Target, a hemerythrin-like domain-containing protein from Rhodospirillales: MEWDAAYAIGQSAVDGDHQRLFQLFNQFNAAIAAGETRESANRFLRELADYSAYHFRREEGLMHAIGYPDYAKHKKMHDTFADFVRRQSDSEERDLEEVQFLQSYVEMWLCGHILVMDKWFGEWLDGRAGKSGAAEPIS

Starting nanobody: EVKLVESGGGLVQPGGSLRLSCAASGSDFVFYELGWYRQTPGKQRDLVADIMRDGSTFYGDSVKGRFTISRDNTKNTVYLQMNSLKPEDTAVYYCYGIDETVVEYWGQGTQVTVSS

The site is mostly helical. Target Y51, Y54, R57 and R58 offer aromatic rings and positive charge, L62, I66 and L125 form a hydrophobic patch, and Q11, in a loop, adjoins S12 and A13. The nanobody starts with CDR2 against the tyrosines, acidic residues beside target R58, and CDR3 across the other two areas. Numbering is sequential along each chain.

Every structure and binding outcome here is a computed prediction, not a measurement. Each candidate mutates the parent sequence, the best design so far, and replaces it only if predicted to bind better.

## Candidate 1

Following E33D+V102G+V103R, the complex is predicted to be about equally stable, so the parent stays. In CDR1, D33 keeps the salt bridge to target R58. In CDR3, G102 trades valine's hydrophobic contacts for a backbone hydrogen bond to target Q11, while position 103 remains unengaged. Binder M52 gains contact with target R57, so gains and losses may cancel.

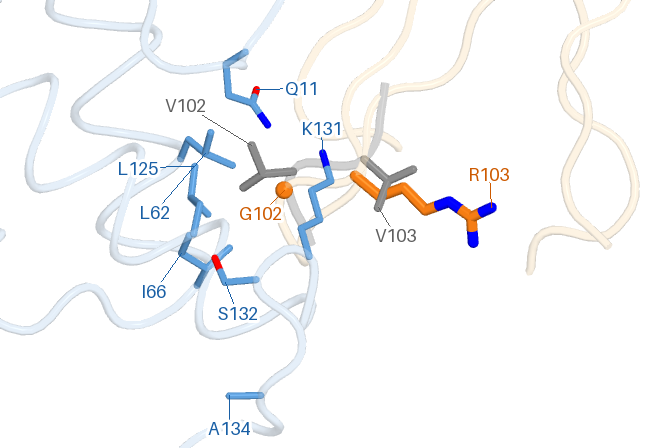
V102G and V103R near target Q11, L62, I66 and L125, with old side chains gray, new ones orange and target residues blue. Here and below, any dashes link polar atoms that lie close in one sampled model; some don't hold up in repeat predictions, and the text doesn't count them.

## Candidate 2

By the model's reckoning, Y32L+D50E+T57P binds far more weakly than the parent. It cannot be placed reliably on the target. In the parent, binder Y32 hydrogen-bonds to the backbone of target G61, which leucine's side chain cannot do, and binder D50 engages target Y54 and R58. Proline could also distort CDR2, but the three effects cannot be separated.

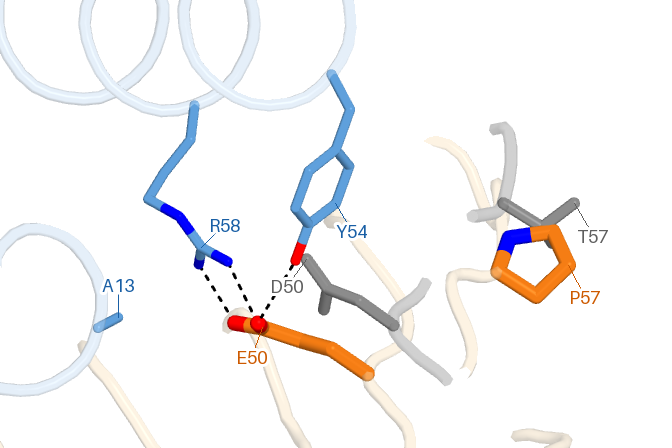
D50E and T57P, with target A13, Y54 and R58.

## Candidate 3

With V30R+M52F+F58H in place, predicted binding rises, and this becomes the parent sequence. In CDR2, M52 only grazed target Y54, whereas F52 lies against Y54, R57 and R58, plausibly because a flat ring suits both tyrosine and arginine. Binder H58 preserves contact with target Y51 and Y54, and R30 makes no lasting contact.

The pose also shifts: binder Y96 and E104 gain hydrogen bonds to target Q11, Y32 gains one to the backbone of target R57, and binder D61 no longer sits close to the like-charged target E47. No single mutation can take the credit.

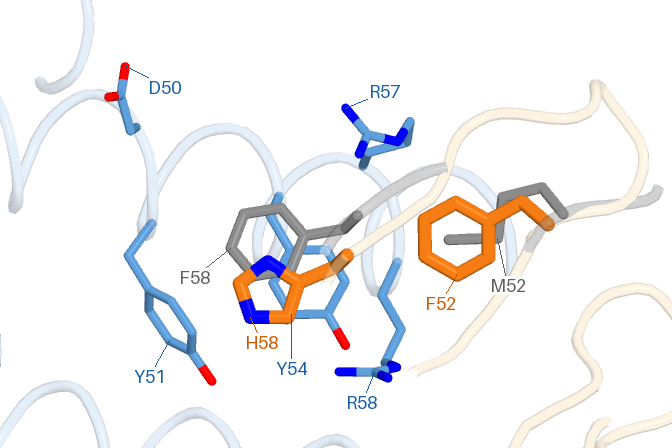
F58H and M52F, with target Y51, Y54, R57 and R58.

## Candidate 4

Were the binder to take on D50E alone, the expected result would be a loss of binding. Glutamate retains the hydrogen bond to target Y54 and the salt bridge to R58, but binder Y32 loses its bond to the target backbone. The longer side chain probably upsets the spacing.

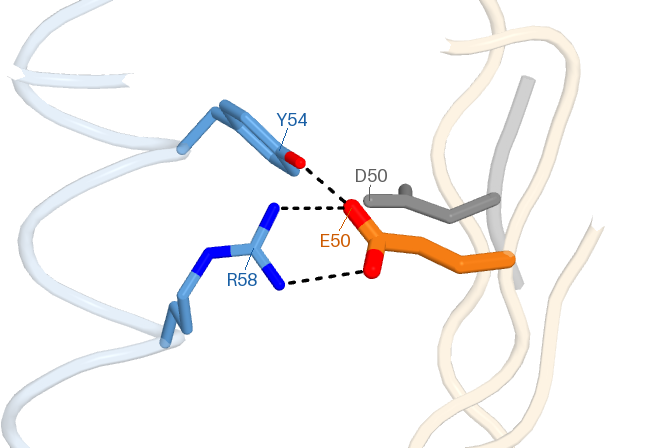
D50E, with target Y54 and R58.

## Candidate 5

Following H58G, the modelled complex is less stable. Histidine rests against target Y51 and Y54, while glycine hardly reaches Y54, and binder Y32 again loses its bond to the target backbone. The ring appears to help seat CDR2.

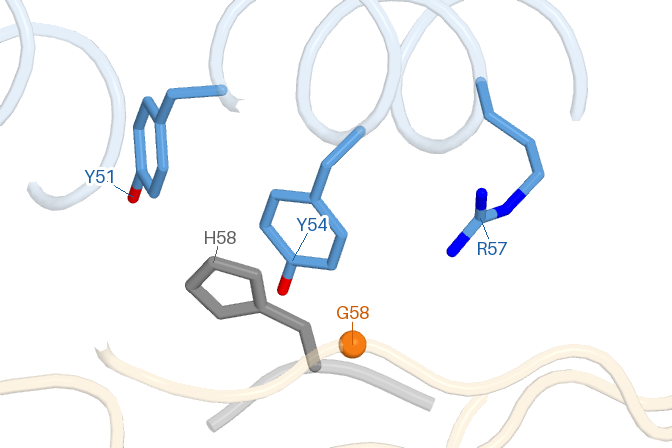
H58G, with target Y51, Y54 and R57.

## Candidate 6

The model rates Y32F+E33R a far weaker binder than the parent, and finds no dependable pose. Phenylalanine lacks the hydroxyl with which binder Y32 can bond to the target backbone. Arginine replaces the acidic partner of target R58 with a like charge, so repulsion is a likely contributor.

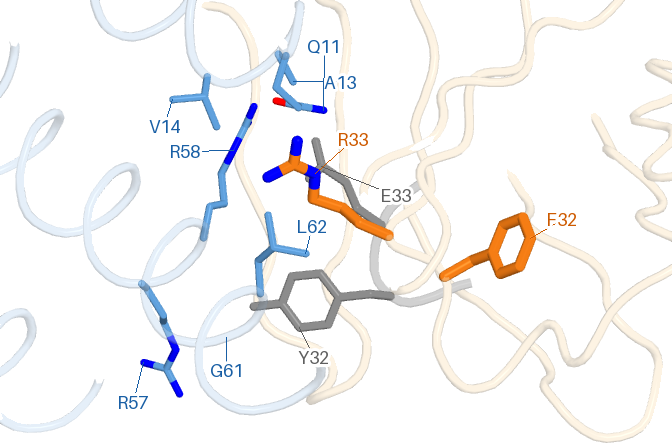
E33R and Y32F, with target R57, R58, G61 and L62.

## Candidate 7

With S56Q in place, computed binding rises, and the mutation is carried forward. Serine at this CDR2 position already hydrogen-bonds to target R57. Glutamine keeps that bond and also lies against the arginine, so its extra length seems to add contact without giving up polarity.

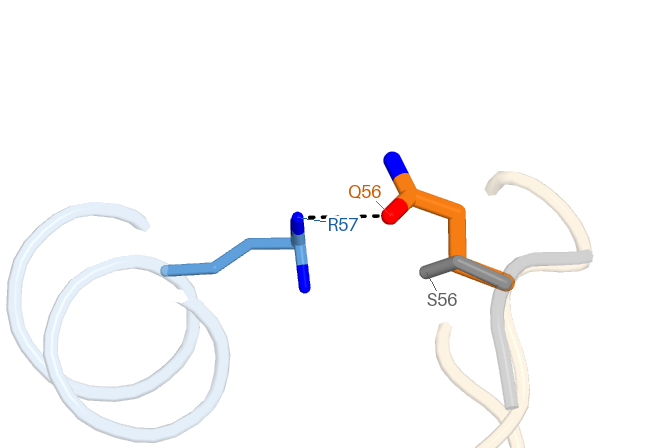
S56Q, with target R57.

## Candidate 8

Were the binder to take on V102Y, the predicted result would be a large loss of binding. Valine nestles against target L62, I66 and L125, whereas the tyrosine variant has no trustworthy pose. The patch may have trouble accommodating so large a ring.

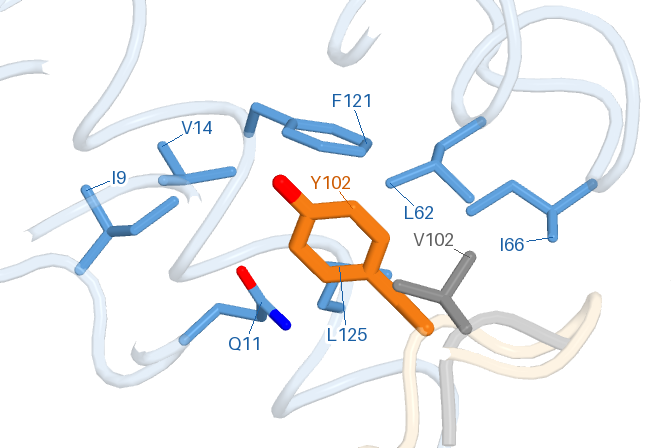
V102Y, with target L62, I66, F121 and L125.

## Candidate 9

Following H58I, the complex is predicted to be far less stable, and its arrangement is uncertain. Phenylalanine and histidine both settle against target Y51 and Y54. Branched isoleucine presumably fits them poorly, suggesting that a flat shape matters more than hydrophobicity.

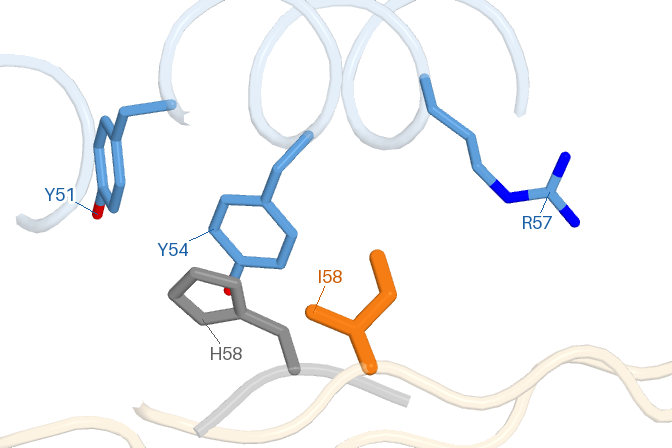
H58I, with target Y51, Y54 and R57.

## Candidate 10

By the model's reckoning, T101Y+E104Y binds far more weakly than the parent, with no convincing placement. In the parent's CDR3, the T101 backbone bonds to target R128, and E104 bonds to both the side chain and backbone of target S12. Losing that carboxylate could be costly, though the bulk of either tyrosine may also interfere.

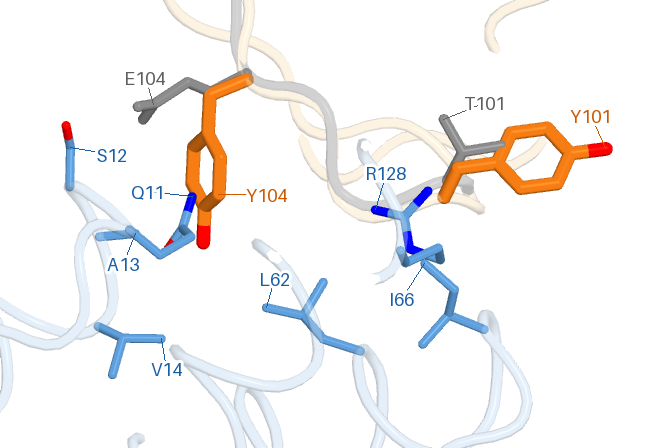
E104Y and T101Y laid onto the parent's pose, with target Q11, S12, A13 and R128.

## Candidate 11

With Y96M+V102T in place, predicted binding falls steeply. In CDR3, methionine gives up tyrosine's hydrogen bonds to target Q11 and A13 and only brushes A13. T102 gains a backbone bond to target Q11 but loses L125, and binder Y32 and I98 both come off target L62. Either mutation could drive this broad loosening.

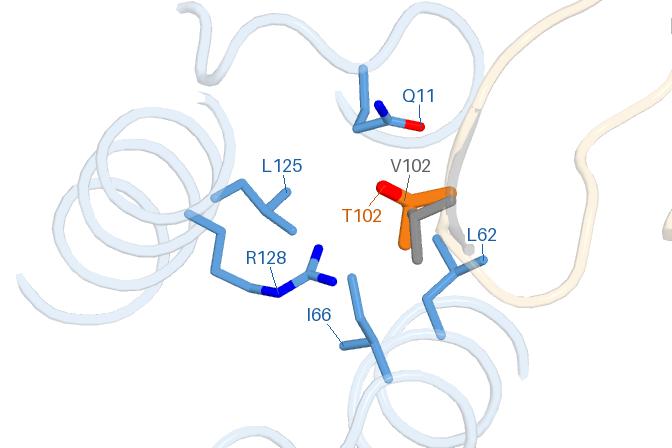
V102T, with target Q11, L62, I66 and L125.

## Candidate 12

Were the binder to take on F31Y, the expected result would be improved binding, so this is the new parent. Neither residue at this CDR1 position holds a contact with the target. Binder E33 settles against target R58 while Y32 leaves target G61 and L62. The effect may be indirect, and these contacts do not really explain it.

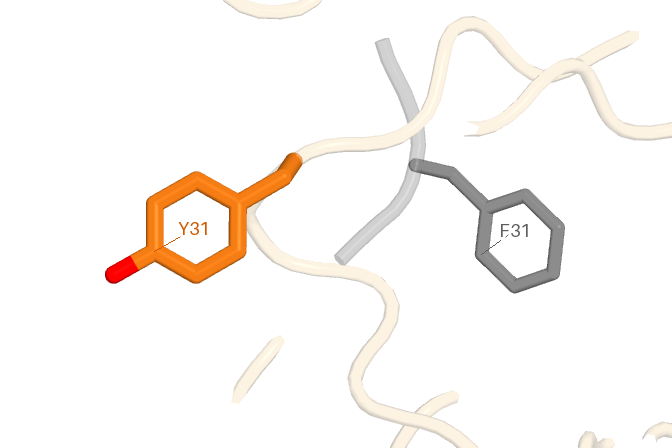
F31Y, with no target residue close enough to be drawn.

## Candidate 13

Following E33D+V102W, the modelled complex is far less stable. Tryptophan keeps valine's partners, also reaches target Q11, V14 and F121, and bonds to the L62 backbone, while binder D33 loses the salt bridge to target R58. A wider footprint need not mean a better fit, and the large ring may be forcing the interface to adjust.

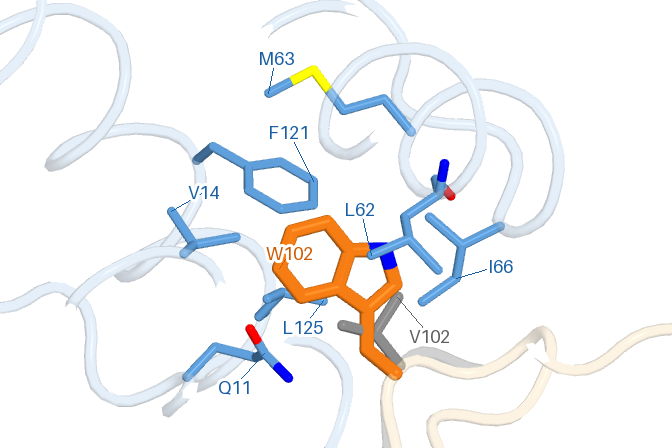
V102W, with target Q11, V14, L62, I66, F121 and L125.

## Candidate 14

The model rates E33S+H58I+V102M a far weaker binder than the parent and cannot dock it with confidence. Serine removes a charge partner of target R58, isoleucine removes the ring beside target Y54, and methionine puts a longer chain at the hydrophobic patch. H58I was damaging alone, so this says little about the other two.

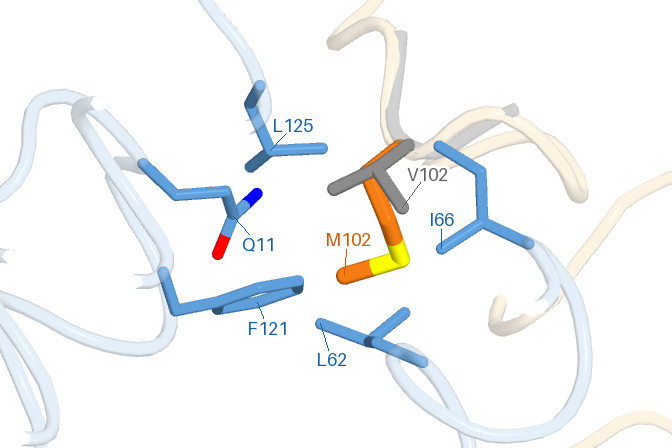
V102M laid onto the parent's pose, with target L62, I66 and L125.

## Candidate 15

With E33D+I98V in place, predicted binding rises, and both mutations are kept. Binder D33 loses target R58, and both it and V98, in CDR3, only skim target L62. However, binder Y96 now sits against target S12, and E104 against Q11 and S12. The shorter side chains may let CDR3 settle closer. Since E33D is tolerated here, V102W is the likelier cause of the loss in candidate 13.

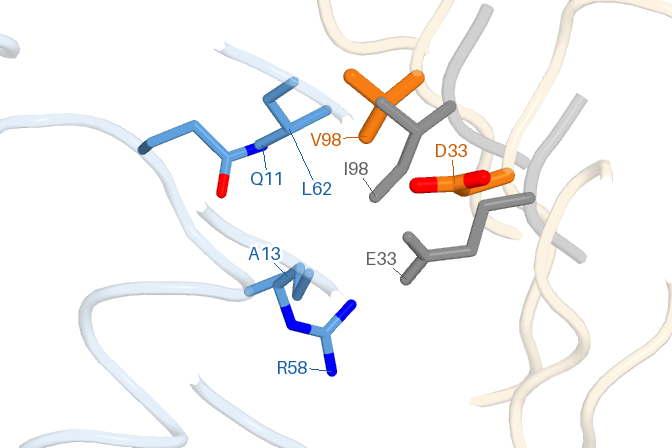
I98V and E33D, with target Q11, A13, R58 and L62.

## Candidate 16

Were the binder to take on Y96W, essentially no change in binding would be expected, so the parent stays. Tryptophan holds target A13 but loses S12, and the hydrogen bonds from binder positions 96 and 104 to target Q11 disappear. The contacts leave it unclear what compensates.

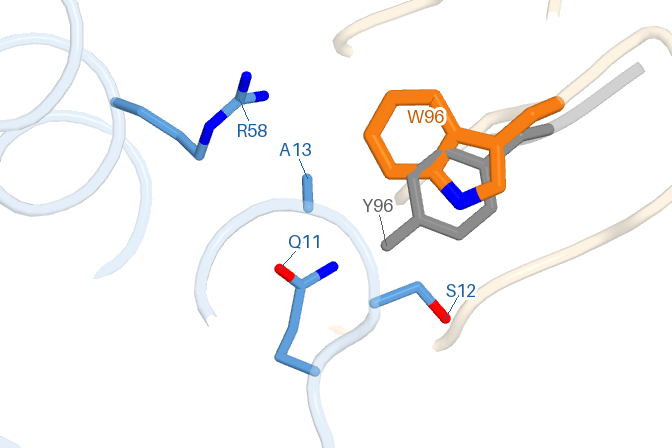
Y96W, with target Q11, S12 and A13.

## Candidate 17

Following D54W, the complex is predicted to be far less stable. Aspartate in CDR2 scarcely meets target R57, while tryptophan presses against it. The pose shifts and binder F52 and Q56 both lose their close packing with that arginine, so the new ring seems to displace better contacts.

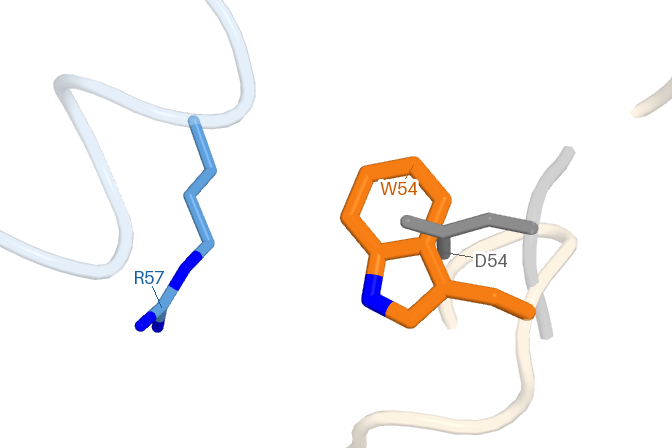
D54W, with target R57.

## The final design

The best design is candidate 15, which carries V30R+F31Y+E33D+M52F+S56Q+F58H+I98V. It is predicted to bind far better than the starting nanobody, with a confidently modelled interface that includes a salt bridge from framework D61 to target R20.

Final sequence: EVKLVESGGGLVQPGGSLRLSCAASGSDFRYYDLGWYRQTPGKQRDLVADIFRDGQTHYGDSVKGRFTISRDNTKNTVYLQMNSLKPEDTAVYYCYGVDETVVEYWGQGTQVTVSS

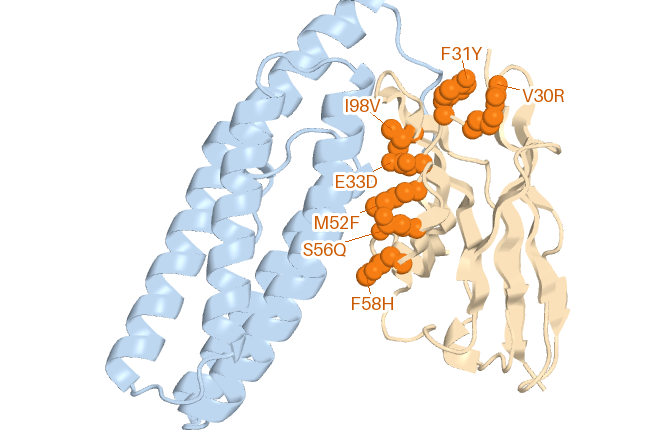
The whole final complex, with the target pale blue, the binder pale orange and side chains that differ from the start as orange spheres.

## What this target wants

Against target Y51, Y54, R57 and R58, the predictions favor a CDR2 with a short acid at 50, flat rings at 52 and 58, and a longer polar side chain, glutamine, at 56. The case for F52 is less direct, since it arrives with other mutations.

In CDR3, they favor an aromatic at 96 and retaining E104 beside target Q11, S12 and A13, with compact V102 on target L62, I66 and L125. Glycine at 102 is tolerated in one combination, but every candidate with a larger residue there fares far worse. In CDR1, they favor tyrosine at 31 and an acid at 33, although its salt bridge is dispensable.

The predictions argue against lengthening binder D50, removing the ring at 58, crowding target R57 with tryptophan at 54 and, more tentatively, facing target R58 with a positive charge. Extra contacts seem to help only when the neighboring ones survive.